# Redesigning an antibody Fv against an ABM domain-containing protein

Target, an ABM domain-containing protein: MLLIIGTIRLPPDRLDEARPVMERMVRASRAEDGCLEYSYAQDVLDPGLIRITEVWRARPALDAHFRSPHLADWRASWPGLGIGERNLVLYEAGEAMPT

Starting Fv, with VH and VL each numbered sequentially: VH: QVQLVQSGAEVKKPGSSVKVSCKASGYTFTFYNIHWVRQAPGQGLEWMGIIEVLSGFPYYNQRFKGRVTITADESTSTAYMELSSLRSEDTAVYYCARGDNNDNYLDYWGQGTLVTVSS VL: DIVMTQTPLSLSVTPGQPASISCRSSQSFLYSDGKRRLHWYLQKPGQSPQLLIYKASNRASGVPDRFSGSGSGTDFTLKISRVEAEDVGVYYCMQADVFLATFGQGTKLEIK

Every structure and binding outcome here was predicted by computation, with nothing measured.

1. VH Phe57Tyr with VL Phe99Lys was far inferior by the score to the starting Fv, which remained the working design. VH Phe57 had rested against target Ala72, and VL Phe99 against target Arg75 and Trp78. The variant could not be placed reliably. A lysine beside target Arg75 may have been repelled, but neither replacement was tested alone.

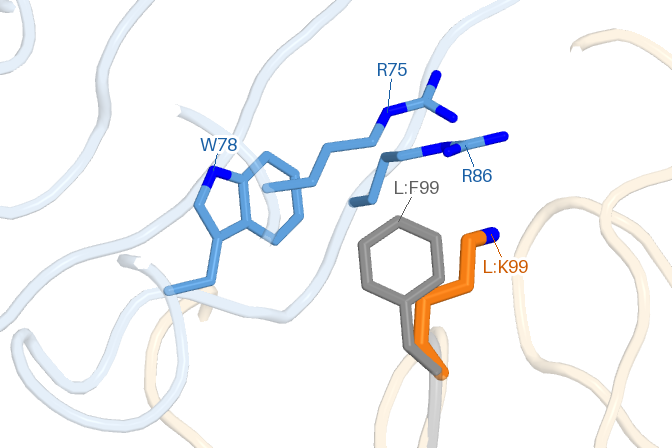
VL Phe99Lys overlaid on the earlier pose near target Arg75, Trp78 and Arg86, with the old side chain gray, the new orange and the target blue. In every panel, a dashed line is a polar contact in that particular model; some don't hold up in repeat predictions, and the text doesn't count them.

2. VH Asn102Gln and VL Gly34Lys gave an inferior score. VH Asn102 had touched target Arg86 and Asn87 and hydrogen-bonded to the Leu88 backbone, whereas glutamine kept only the Asn87 contact. VL position 34 made no steady contact either way, so the longer amide probably fitted this target strand poorly.

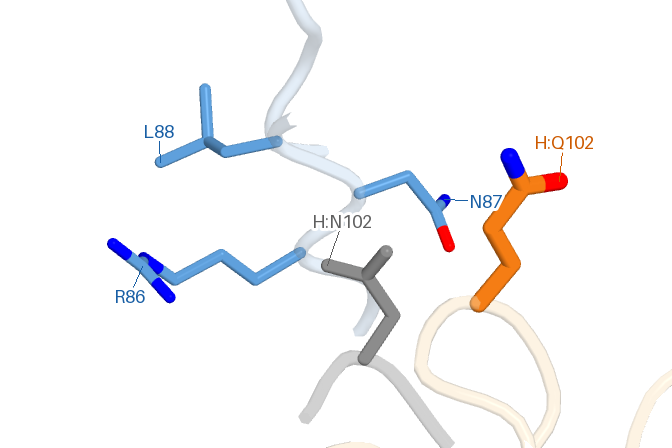
VH Asn102Gln beside target Arg86, Asn87 and Leu88.

3. VH Asn101Tyr plus VL Arg37Leu proved far superior by the score and became the working design. The asparagine had only grazed target Arg86, while tyrosine lay against it and formed hydrogen bonds, including through its backbone. Aromatic rings suit arginine's flat charged group. VL position 37 stayed marginal, although shedding positive charge near an arginine-rich site may also have helped.

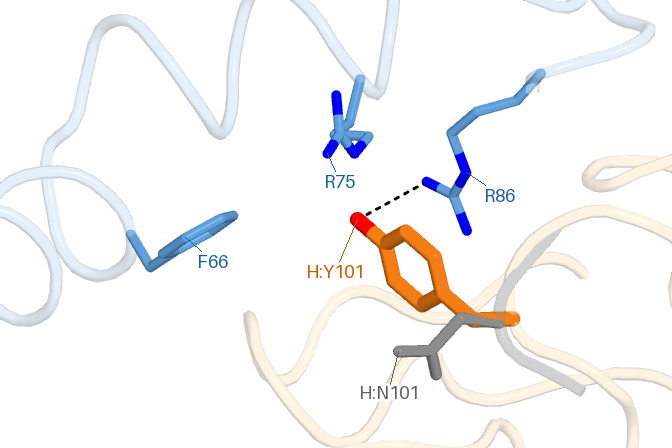
VH Asn101Tyr with target Phe66, Arg75 and Arg86.

4. VL Leu37Tyr with VL Val98Glu was inferior by the score. Glutamate hydrogen-bonded to the target backbone at Glu85 and Arg86 but gave up valine's contact with target Trp78, while VL position 37 remained peripheral. The new bonds may not have repaid the cost of burying a charge.

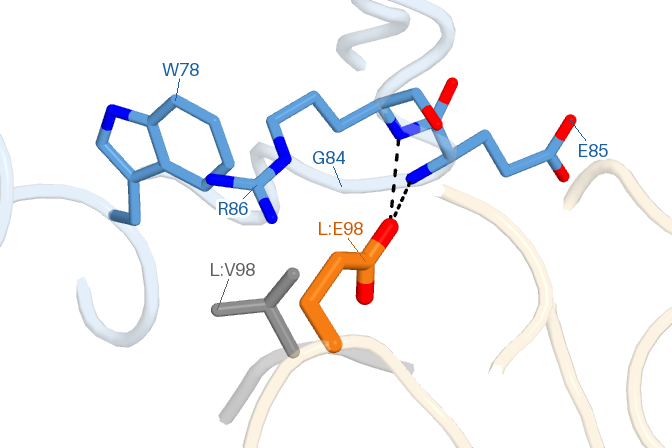
VL Val98Glu among target Trp78, Gly84, Glu85 and Arg86.

5. With VH Tyr101Gln and VL Phe99Leu, the score was far inferior. Glutamine merely brushed target Arg86 and Leu88, losing the tyrosine's packing and hydrogen bonds. Leucine preserved the phenylalanine's contact with target Pro79, which suggested that the missing CDR-H3 ring was the larger problem.

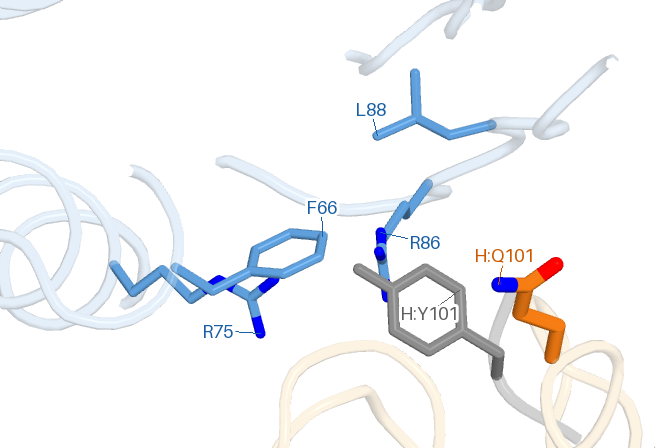
VH Tyr101Gln near target Phe66, Arg75, Arg86 and Leu88.

6. VH Asp103Trp and VL Tyr31Val left the score about level and were not kept. Tryptophan reached target Glu85, Arg86 and Asn87, and valine added target Arg9 to the existing Pro12 contact. However, VL Arg36 lost its hydrogen bonds to the target backbone, possibly cancelling those gains.

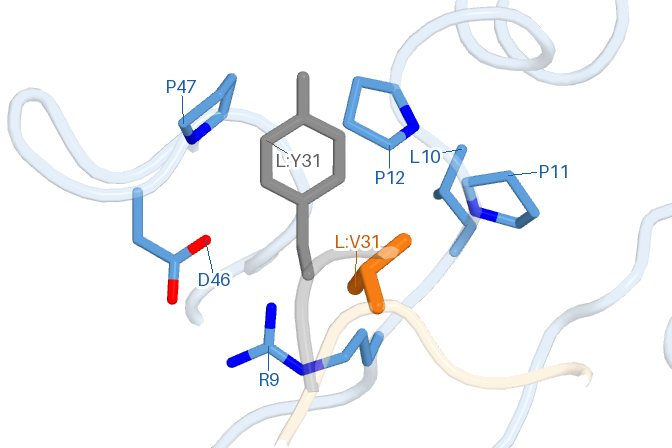
VL Tyr31Val with target Arg9, Leu10, Pro11 and Pro12.

7. VH Phe57Tyr combined with VL Tyr31Met was superior by the score, and both were carried forward. VH Tyr57 covered the same target helix residues as phenylalanine: Ala72, Arg75 and Ala76. In CDR-L1, methionine exchanged target Pro12 for Arg9, Leu10 and Pro11. Its flexibility may have suited that stretch, though the credit could not be divided.

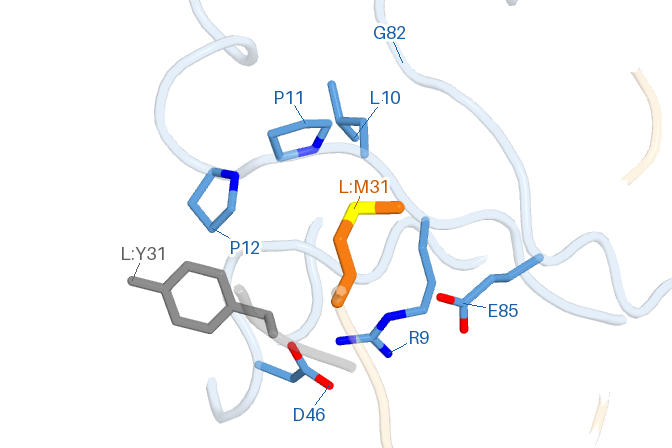
VL Tyr31Met alongside target Arg9, Leu10, Pro11 and Pro12.

8. The variant carrying VH Tyr57Ile and VH Tyr59Asn was far inferior by the score. Isoleucine held target Arg75 but lost Ala72 and Ala76. VH Tyr59 had touched target Arg75 and Pro79 and hydrogen-bonded to the Arg75 backbone, whereas asparagine found no lasting partner. The smaller side chains apparently could not span the helix.

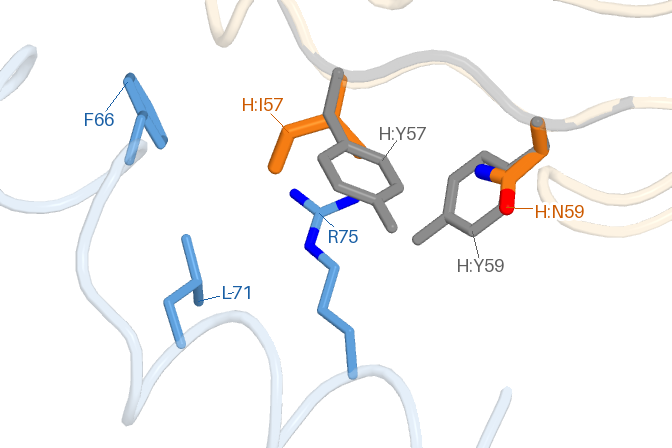
VH Tyr57Ile and Tyr59Asn near target Phe66, Leu71 and Arg75, with the old binder overlaid on the new pose.

9. VH Ser55Thr and VL Asp97Pro earned a superior score and joined the working design. Threonine, with its extra methyl, settled against target Phe66 and Leu71, which serine had only skimmed. Proline kept the contact with target Gly84, and neighbouring VL Val98 gained a backbone-to-backbone hydrogen bond there. Better nonpolar packing, a stiffer CDR-L3 or both may have outweighed the hydrogen bonds that were lost.

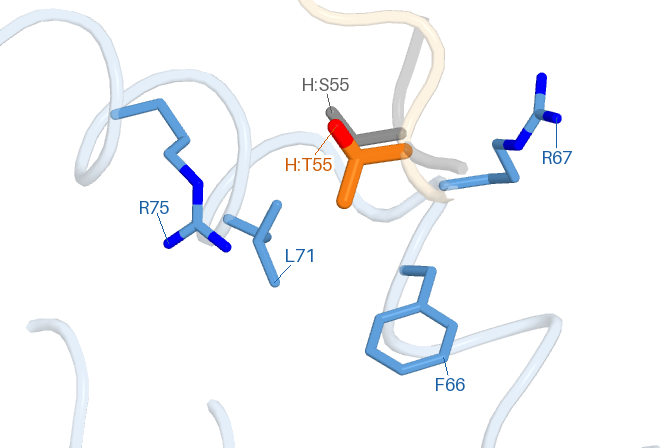
VH Ser55Thr with target Phe66, Arg67, Leu71 and Arg75.

10. VH Thr55Ser and VH Tyr57Phe, both returns to starting residues, were far inferior by the score. Serine lost target Leu71 and scarcely reached Phe66, while phenylalanine retained only target Ala72. VH Tyr59 and VL Phe99 also left target Pro79, suggesting that two small trims had shifted the wider fit.

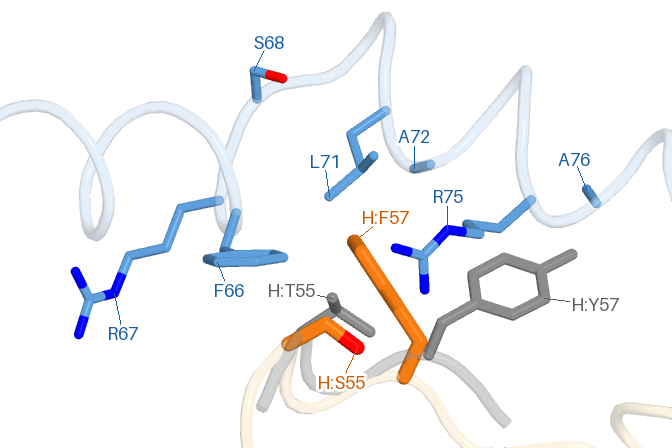
VH Thr55Ser and Tyr57Phe near target Phe66, Leu71, Ala72, Arg75 and Ala76.

11. VH Glu52Asp with VH Asn102Trp produced a far inferior score. No dependable complex emerged, leaving only the old contacts as evidence. VH Glu52 had formed salt bridges with target Arg75 and Arg86. Aspartate may have been too short to bridge them, or tryptophan too bulky for the asparagine's place beside target Leu88.

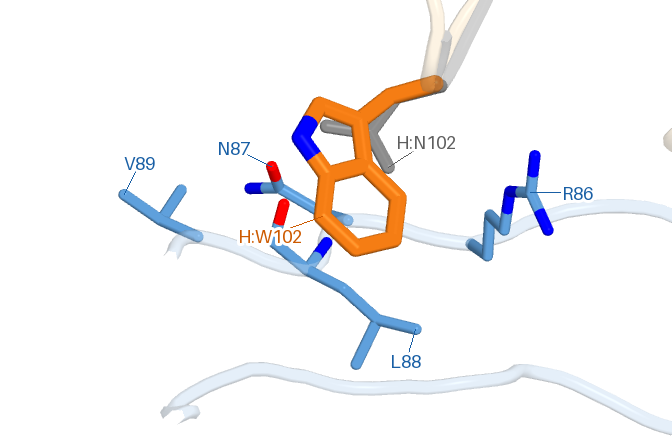
VH Asn102Trp overlaid on the earlier pose beside target Arg86, Asn87, Leu88 and Val89.

12. VH Tyr59Glu plus VL Pro97Leu roughly tied with the working design, which was retained. Leucine still met target Gly84, but glutamate lost the tyrosine's hold on target Arg75 and hardly reached Pro79. The contacts did not explain why this cost so little.

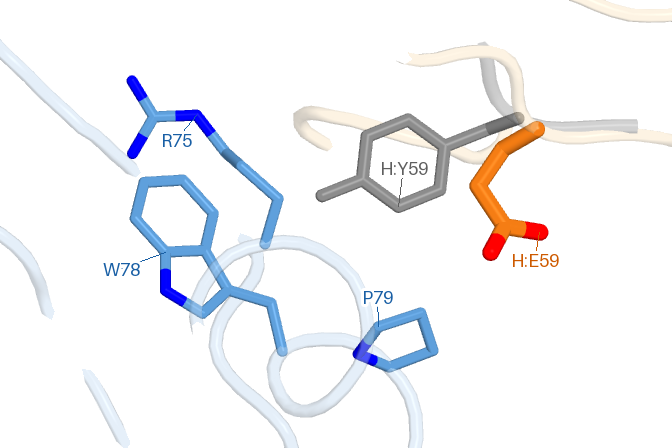
VH Tyr59Glu with target Arg75, Trp78 and Pro79.

13. VH Glu52Asn and VL Arg36Tyr came out far inferior by the score. The variant's position on the target was uncertain. Neutral asparagine could not reproduce the salt bridges to target Arg75 and Arg86, a plausible cause. However, VL Arg36 had bonded to the target Arg86 backbone and touched Asn87, so its loss could also have mattered.

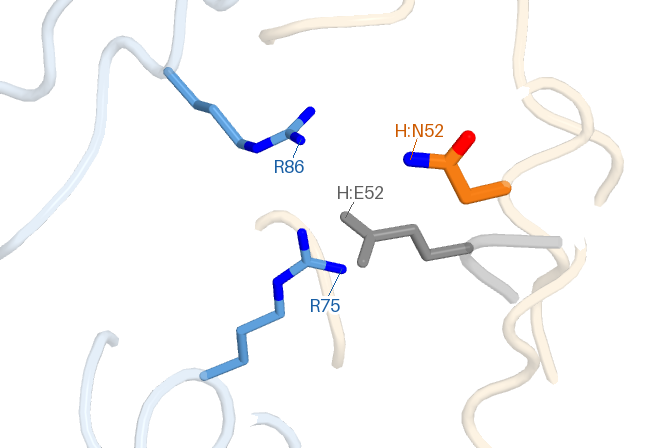
VH Glu52Asn near target Arg75 and Arg86.

14. For VH Tyr57Ile paired with VL Arg36Glu, the score was far inferior. Isoleucine kept target Ala72 and Arg75 but lost Ala76. VL Glu36 had no persistent contact with the strand that arginine had held, perhaps because it was shorter and shared the charge of nearby target Glu85.

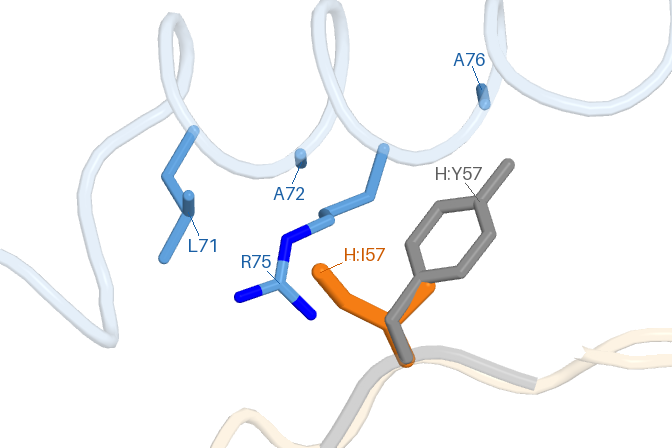
VH Tyr57Ile beside target Leu71, Ala72, Arg75 and Ala76.

15. VH Tyr57Gln with VL Leu30Ile was far inferior by the score. Glutamine only grazed target Ala72, and neighbouring VH Thr55 and Tyr59 also lost helix contacts. Isoleucine gave up leucine's contact with target Glu85. The ring at VH position 57 again seemed to support CDR-H2, though its effect was not isolated.

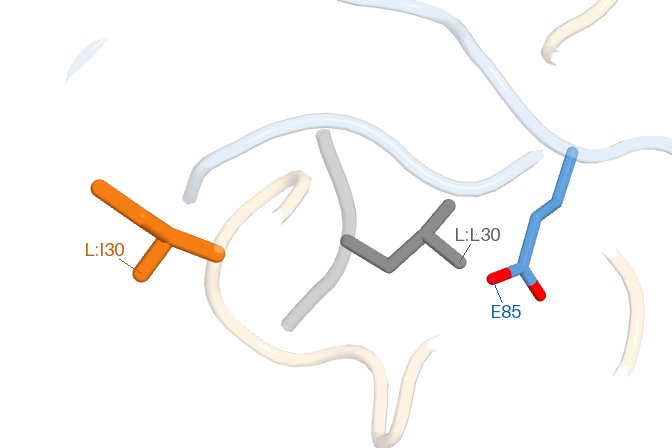
VL Leu30Ile with target Glu85.

16. VH Thr55Val and VH Tyr59Lys yielded a far inferior score. There was no trustworthy pose to inspect. Valine removed a hydroxyl near target Phe66 and Leu71, and lysine put positive charge where tyrosine had met target Arg75. Since glutamate had been tolerated at VH position 59, repulsion was a reasonable suspect.

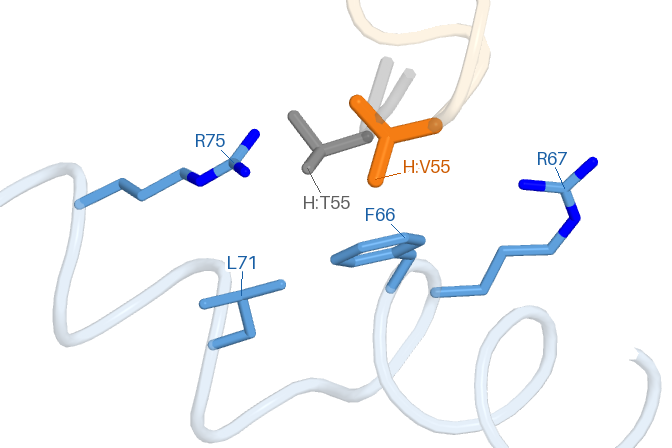
VH Thr55Val among target Phe66, Arg67, Leu71 and Arg75.

17. The combination of VH Asn102Ile and VL Met31Gln was far inferior by the score. Its binding mode was unresolved. Branched, nonpolar isoleucine may have disrupted the asparagine's bond to the target Leu88 backbone, while polar glutamine may have suited target Pro12 less well than methionine had.

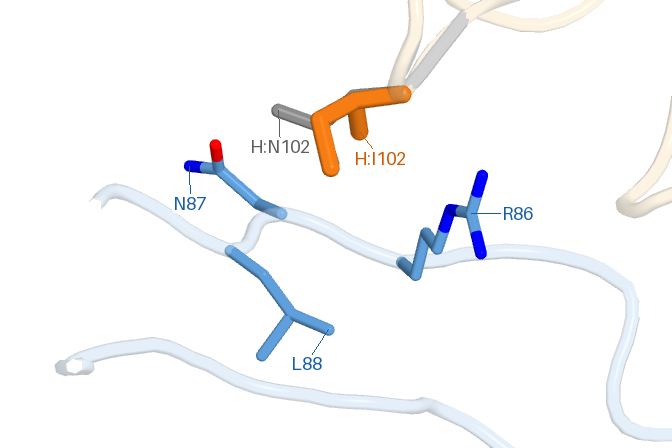
VH Asn102Ile overlaid on the earlier pose near target Arg86, Asn87 and Leu88.

18. VH Leu54Ile and VL Phe29Asp were inferior by the score. Isoleucine still touched target Phe66 and VL position 29 stayed marginal, so the local contacts explained little. Farther away, VH Tyr57 lost target Arg75, and VH Tyr59 and VL Phe99 lost target Pro79, hinting at a shifted pose.

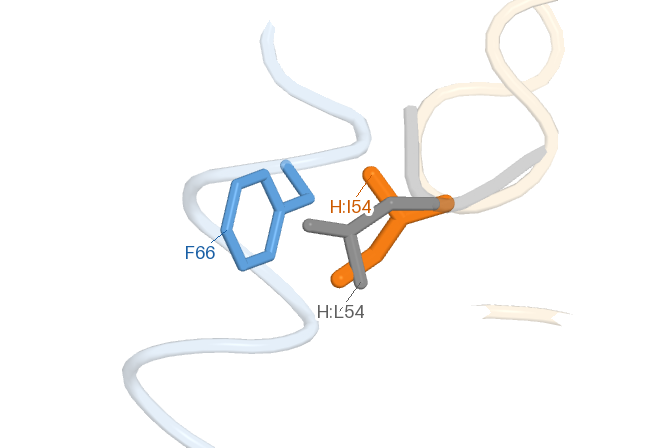
VH Leu54Ile beside target Phe66.

The best design overall was variant 9, far superior to the start by the score and with a confidently predicted interface. It carried VH Ser55Thr, Phe57Tyr and Asn101Tyr, together with VL Tyr31Met, Arg37Leu and Asp97Pro.

Final sequence: VH: QVQLVQSGAEVKKPGSSVKVSCKASGYTFTFYNIHWVRQAPGQGLEWMGIIEVLTGYPYYNQRFKGRVTITADESTSTAYMELSSLRSEDTAVYYCARGDYNDNYLDYWGQGTLVTVSS VL: DIVMTQTPLSLSVTPGQPASISCRSSQSFLMSDGKRLLHWYLQKPGQSPQLLIYKASNRASGVPDRFSGSGSGTDFTLKISRVEAEDVGVYYCMQAPVFLATFGQGTKLEIK

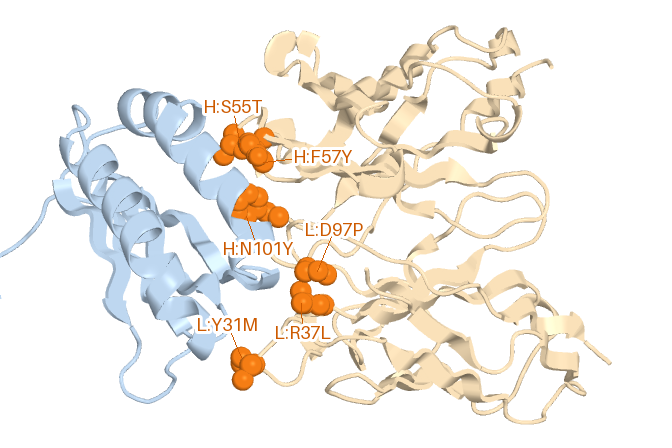
The whole final complex, with the target pale blue, the binder pale orange and side chains that differ from the start as orange spheres.

Because replacements came in pairs, the preferences of single positions were inferred. Around target Arg75 and Arg86, the predictions favored VH Glu52 to pair with both charges and VH Tyr101 to supply a ring and hydrogen bonds. Along the helical surface, they favored VH Leu54 and Thr55 against target Phe66, and VH Tyr57 across target Ala72, Arg75 and Ala76.

On the target strand from Gly84 to Leu88, they favored hydrogen bonds to the backbone from the short amide VH Asn102, the long basic VL Arg36 and the main chain of VL Val98. Nonpolar VL Val98 and Phe99 suited the patch around target Trp78, and VL Met31 suited the loop at target Pro12. VH position 59 and VL position 97 allowed some variation.

The predictions argued against lysine near target Arg75, shortening or neutralizing VH Glu52, removing the rings at VH positions 57 and 101, replacing VH Asn102 or VL Arg36, and putting an acid at VL position 98.